Nanobody mutants against a Roseobacteraceae thioesterase domain-containing protein

Target sequence, possibly one domain of the full protein: MLRDCEPSGIVFLPRYFDMVHTVIENWLDEALDWPMSQIQGSDGLSVPFVNISADFPAPSRLGDRLTWRLAVREMRRSSMWLELTGTTGAETRVEVTGTLVLSEAVALRTRRWPDAITERVKDYLVAPDGKARKIAE

Starting nanobody (VHH) sequence: QLQLVESGGGLVQAGGSMRLSCAASGSVSKNIHGWHRQAPGKQRELVAAILNGLTSYDDSVKGRFTISRDNTKNTVYLQMNSLKVEDTAVYYCARVDFGLEGDLPYWGQGTQVTVSS

Computed backbone of the complex, before any changes:
């Protein structure tokens, strides 16, 4: 598609959502000690987005390195409203909001977050105007 | 205040088809929506659910029923094909709200589906 080599092109919208999924999966694993292989495997669960939206205050390019920050704005029994921001330097390039739900992998029956996960999420739980926490480069 | 209003039920012969509609007073794109049914003397049971592009079906209706939604019309549908007498029930549209202490379905008033042999 592109003349772009990987570091120098403009970042396309589908690539942003791929990045978000990767960032979320890494956050679950590294910050919450809950890798997707355990969630989907032995636990028989899934963590799909109920909704997801993105805003692009400034354009980004392929090759721009985004620093990702995450805030959990609200945690409910079976869902979690979160915001991700991708920045280059001090400039915000993308703002993502979405709601994750914990459900059984086969049935769309919701499940309560495990107590250990709720406890670990507290480090990321910030009021809507509060600063998000860095989770990836 | 969310309202869910079912329509499209009625009498149909076995082997026939019917489509139920659930009109919501707000957006249907941001929650789990589903159809439940309650046959006389039985407990209400989940029939189908939809979340984003994911769907789930009770084994008794797989291959015969299809849940879908139209976000521009704030409407959730249940297409029912190859209907059986055992499908006779009141069908309820539901939305799951994600509460702080518990998730609960918001229910419509229900629409009767009667399958005659």

The site on this thioesterase domain-containing protein combined strand and loop residues from P48 to N51, E74 to S79, V101, and V106 to T110. Numbering is sequential along each chain and follows no antibody scheme.

In the starting nanobody, CDR2 residues A49, L51, L54 and S56 gathered around target L108, while N52 hydrogen-bonded to the backbone of target F49. In CDR3, F98 lay against target V50, S79, V101 and T110, and binder G99, L100 and D103 met the target loop from R76 to S78.

Structures and outcomes alike were computed rather than measured, with each mutation's effect inferred from how favorable the predicted interface looked. Each mutant was made from the baseline, the best design up to that point, and compared with it.

1. Mutating D to T at binder position 103 gave a mutant that was expected to be a weaker binder. D103 had hydrogen-bonded to target S78 and T110, whereas the mutant could not be placed reliably on the target. A carboxylate is a good acceptor for hydroxyl groups, and neutral, branched threonine probably could not fill that role.

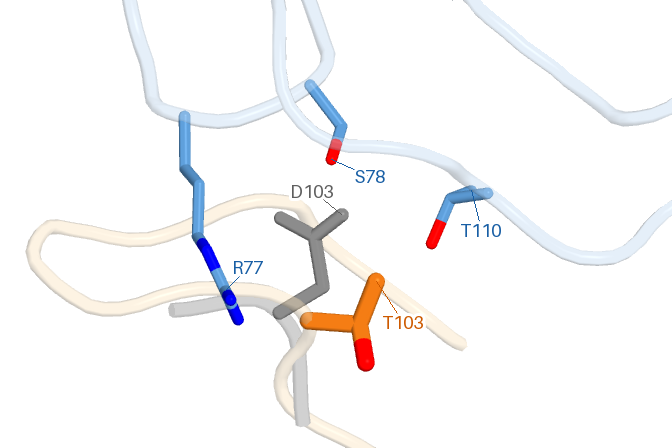
D to T at position 103, laid onto the baseline pose, with the old side chain in gray, the new one in orange and target R77, S78 and T110 in blue. Each close-up shows one of several predicted models, with close polar atoms joined by dashes; the text goes by what most predictions agree on, which may be fewer bonds.

2. With I to Q at position 32, in CDR1, the mutant came out behind in the prediction. I32 had only grazed target L108 and T110, and the new pose was too uncertain to interpret. A nonpolar side chain may have suited the neighboring leucine better than an amide, or helped to support the binder's own loop.

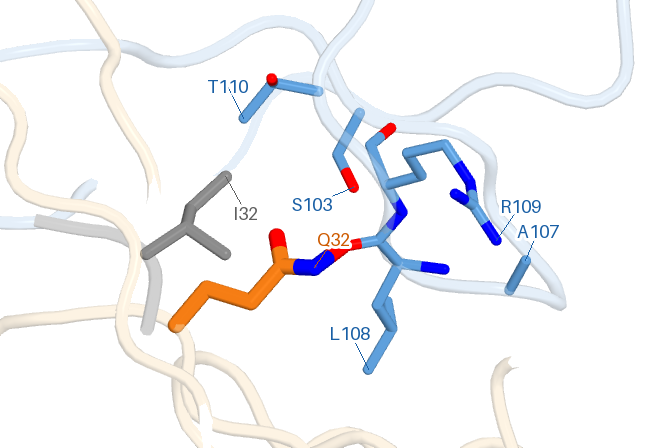
I to Q at position 32, with target S103 and A107 to T110.

3. The mutation of D to E at position 103 left the design behind the baseline in the prediction. No dependable pose showed whether the hydrogen bonds to target S78 and T110 survived. Glutamate kept the charge but added a methylene group, so this result and the threonine result together suggested that aspartate's reach and shape mattered. D103 stayed.

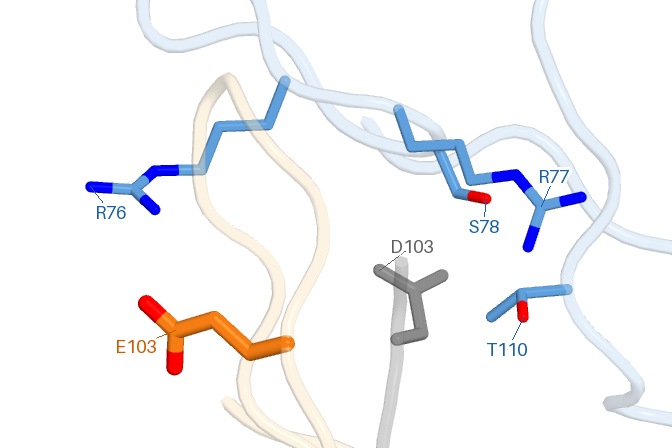
D to E at position 103, laid onto the baseline pose, with target R76, R77, S78 and T110.

4. Changing K to N at position 30, in CDR1, was expected to make a stronger binder. K30 had made only glancing contact with target V50 and N51, while N30 rested against N51. The short, neutral amide plausibly fitted beside that polar strand residue better than a long, flexible cation. N30 entered the baseline.

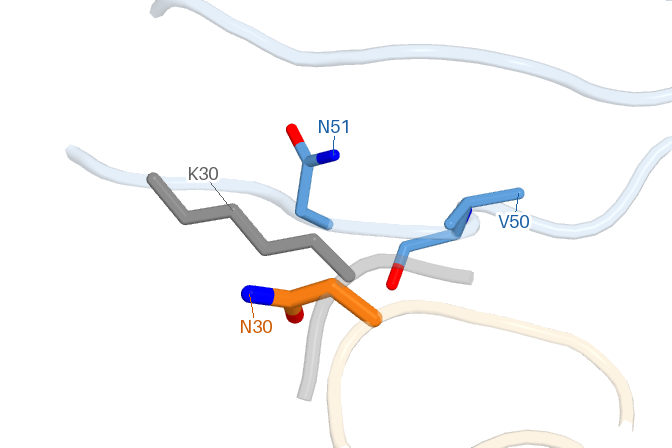
K to N at position 30, with target V50 and N51.

5. The mutant with L to S at position 100, in CDR3, came out far behind in the prediction. L100 had leaned on target R76, and with serine the binder's placement became uncertain. Although arginine is charged, its aliphatic stem offers a surface for nonpolar packing, which serine was probably too small and polar to cover.

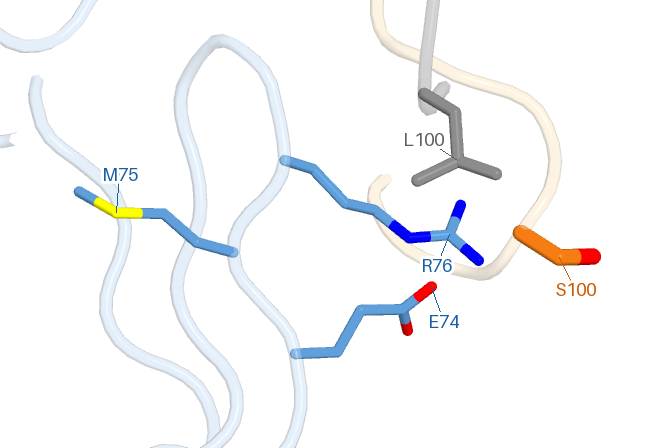
L to S at position 100, laid onto the baseline pose, with target E74, M75 and R76.

6. For L to N at position 100, the expectation was a weaker binder. Again, no trustworthy pose showed what replaced the contact with target R76. Asparagine is closer to leucine in size and branching, but it is polar. Both mutants thus pointed to a preference for nonpolar bulk, and L100 was kept.

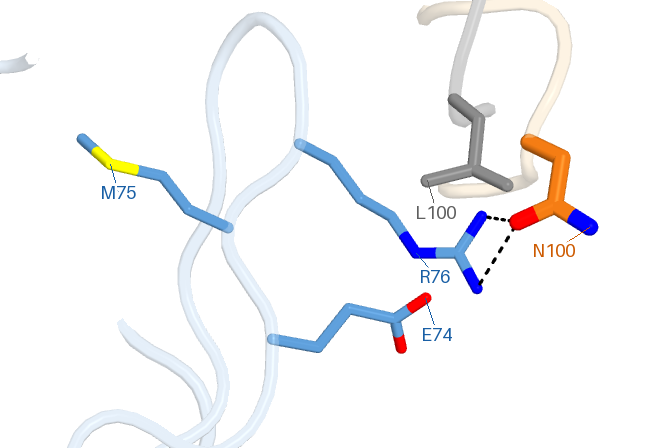
L to N at position 100, with target E74, M75 and R76.

7. Mutating G to D at position 102, in CDR3, put the design ahead in the prediction. This residue only brushed target R77, both before and after, so direct contacts did not explain the gain. A negative charge near arginine may have added some longer-range attraction. D102 was carried forward with N30.

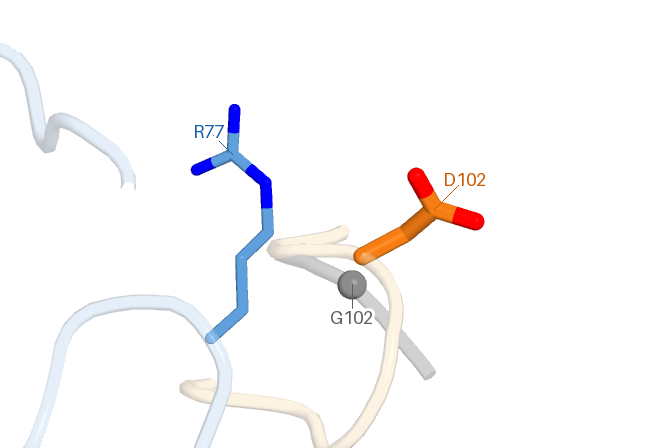
G to D at position 102, with target R77.

8. With N to H at position 52, in CDR2, the mutant came out about level in the prediction. In the baseline, N52 hydrogen-bonded to the backbone of target F49 and V50, while H52 retained only the bond to V50. Elsewhere, binder L46 gained contact with target R109, and binder L54 lost its contact with target P48. These shifts may have offset one another, and the baseline kept N52.

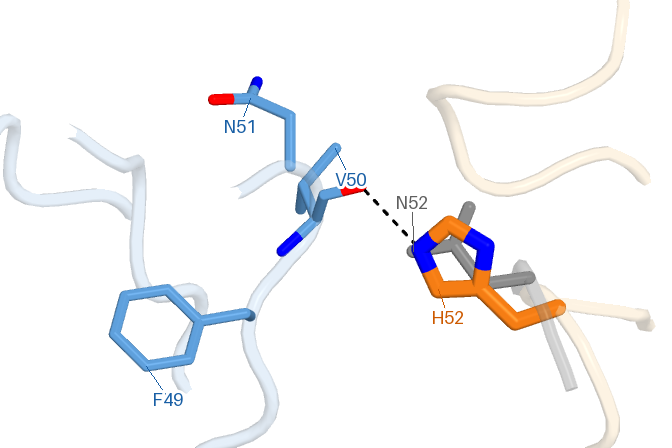
N to H at position 52, with target F49, V50 and N51.

9. The mutation of I to W at position 50, in CDR2, was expected to give a much weaker binder. Either side chain had only marginal contact with target L108. Binder N30 and N52 even gained packing against target V50, so the contacts did not account for the loss. The large indole may have been hard to accommodate within the nanobody itself, and I50 remained.

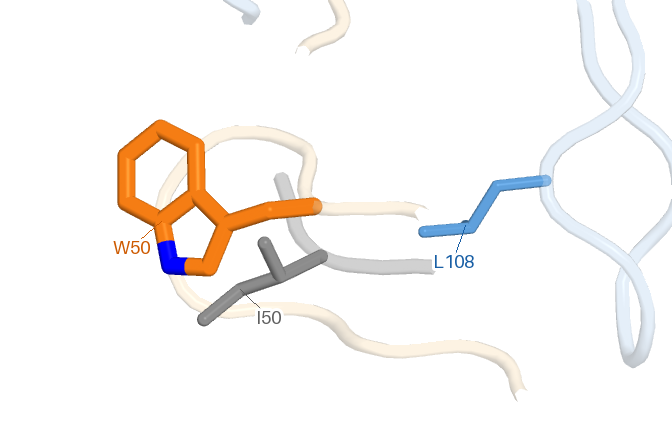
I to W at position 50, with target L108.

10. Changing N to Y at position 31, in CDR1, brought the mutant out ahead in the prediction. N31 had skimmed target V50, whereas Y31 made no consistent contact with the target, and binder L51 also lost its packing against V50. Nothing in these contacts explained the gain, though an effect on loop shape was possible. Y31 joined the baseline.

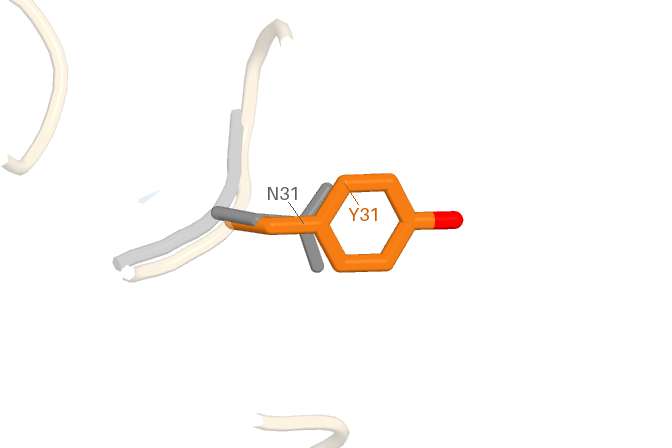
N to Y at position 31, with no target residue near enough to be drawn.

11. A much weaker binder was expected from G to K at position 99, in CDR3. The backbone of G99 had hydrogen-bonded to the backbone of target R77, and the lysine mutant had no well-defined pose. Glycine allows close approaches and backbone angles that other residues disfavor, either of which may have mattered here.

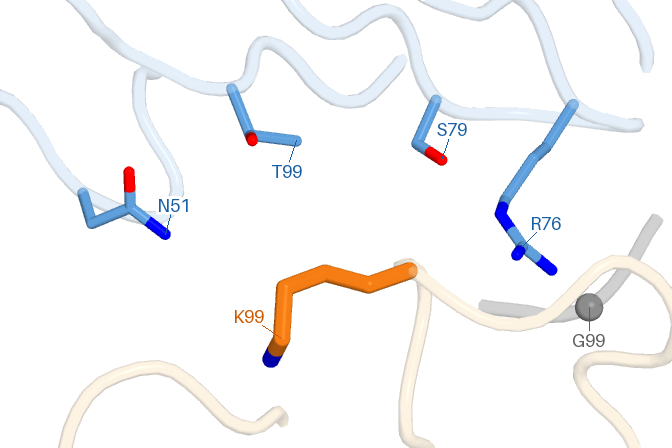
G to K at position 99, laid onto the baseline pose, with target N51, R76, S79 and T99.

12. The mutant with H to M at position 33, in CDR1, was expected to be a stronger binder. Neither residue made lasting contact with the target, so the interface offered no direct explanation. Flexible, nonpolar methionine might have settled better among the binder's own side chains. M33 was carried forward.

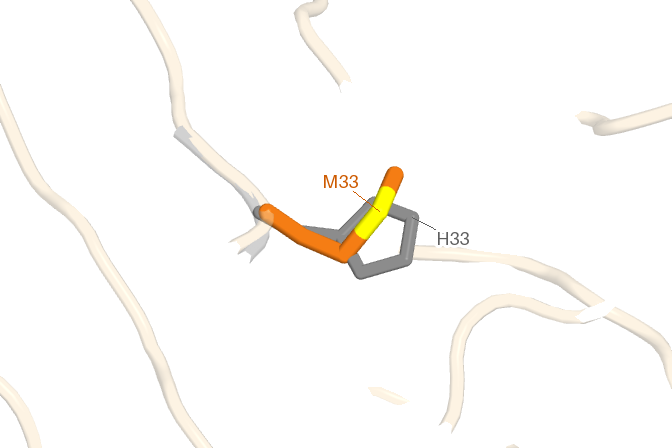
H to M at position 33, with no target residue close enough to show.

13. With E to G at position 101, in CDR3, the design fell far behind in the prediction. E101 had only lightly contacted target R77, and the mutant could not be positioned with confidence. Removing a negative charge near arginine, or loosening the loop with another glycine, could have been responsible, but the faint contact did not settle the cause. E101 was retained.

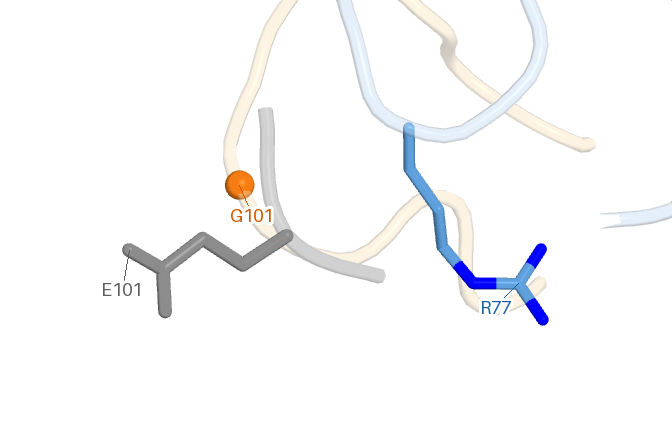
E to G at position 101, laid onto the baseline pose, with target R77.

14. Mutating A to Y at position 49, in CDR2, was expected to yield a far weaker binder. A49 had sat against target L108, while the tyrosine mutant's contacts could not be read reliably. Other CDR2 side chains already surrounded that leucine, probably leaving room for a methyl group but not an aromatic ring. The baseline was unchanged.

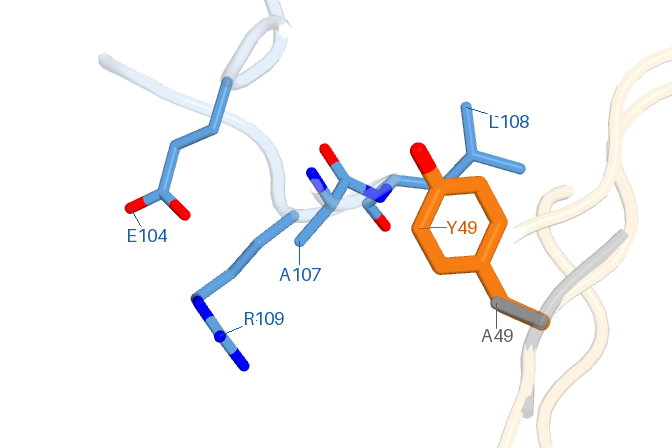
A to Y at position 49, laid onto the baseline pose, with target E104, A107, L108 and R109.

15. The mutant with G to Q at position 99 came out far behind in the prediction. In place of glycine's backbone bond to target R77, Q99 made a backbone hydrogen bond to target R76 and lay against that residue. Binder S56 gained a bond to the backbone of target V106. However, binder L51 lost its packing with target L108, binder N52 its bond to target F49, and binder L100 its packing with target R76. As with lysine, adding a side chain seemed to disturb the wider interface, so G99 stayed.

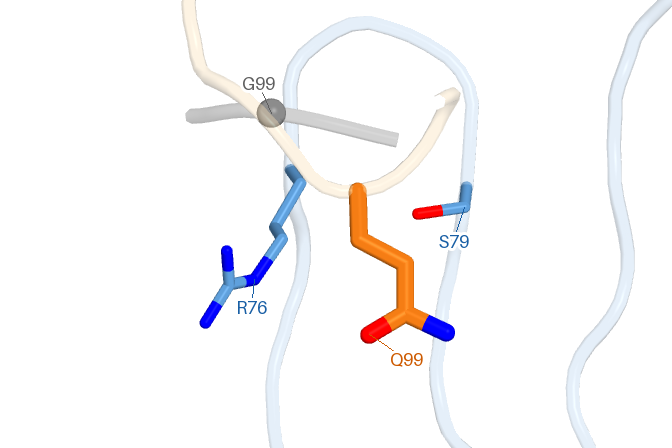
G to Q at position 99, with target R76 and S79.

The best design overall carried K to N at position 30, N to Y at position 31, H to M at position 33 and G to D at position 102. It came out far ahead of the start in the prediction, with a confidently modelled interface.

Final nanobody sequence: QLQLVESGGGLVQAGGSMRLSCAASGSVSNYIMGWHRQAPGKQRELVAAILNGLTSYDDSVKGRFTISRDNTKNTVYLQMNSLKVEDTAVYYCARVDFGLEDDLPYWGQGTQVTVSS

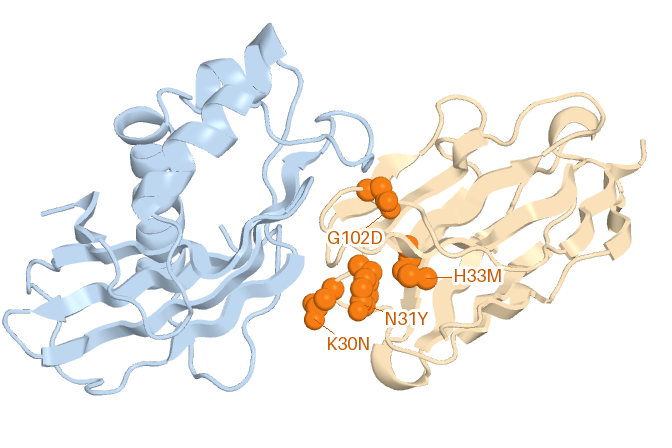
The whole final complex, with the target in pale blue, the binder in pale orange and the side chains that differ from the start as orange spheres.

Against this target, the predictions favored a nonpolar cluster of binder I32, A49, L51 and L54 around target L108, with binder F98 covering target V50, S79, V101 and T110. Polar N52 and S56 of the binder hydrogen-bonded to the target backbone, N52 at F49 and V50, and S56 at L108. Binder positions 51, 54, 56 and 98 were never varied, so their roles rested on modelled contacts alone.

Along the target's arginine loop, the preferred binder had G99 for backbone pairing with R77, nonpolar L100 against R76, and acidic residues at positions 101 to 103. In the final model, binder D103 formed a salt bridge with target R77 alongside its bonds to S78 and T110. In CDR1, the predictions favored N30 beside target N51, as well as Y31 and M33, whose effects were apparently indirect. They argued against large aromatics at binder positions 49 and 50, polar replacements at 32 and 100, long side chains at 99, glycine at 101, and even the conservative step to glutamate at 103.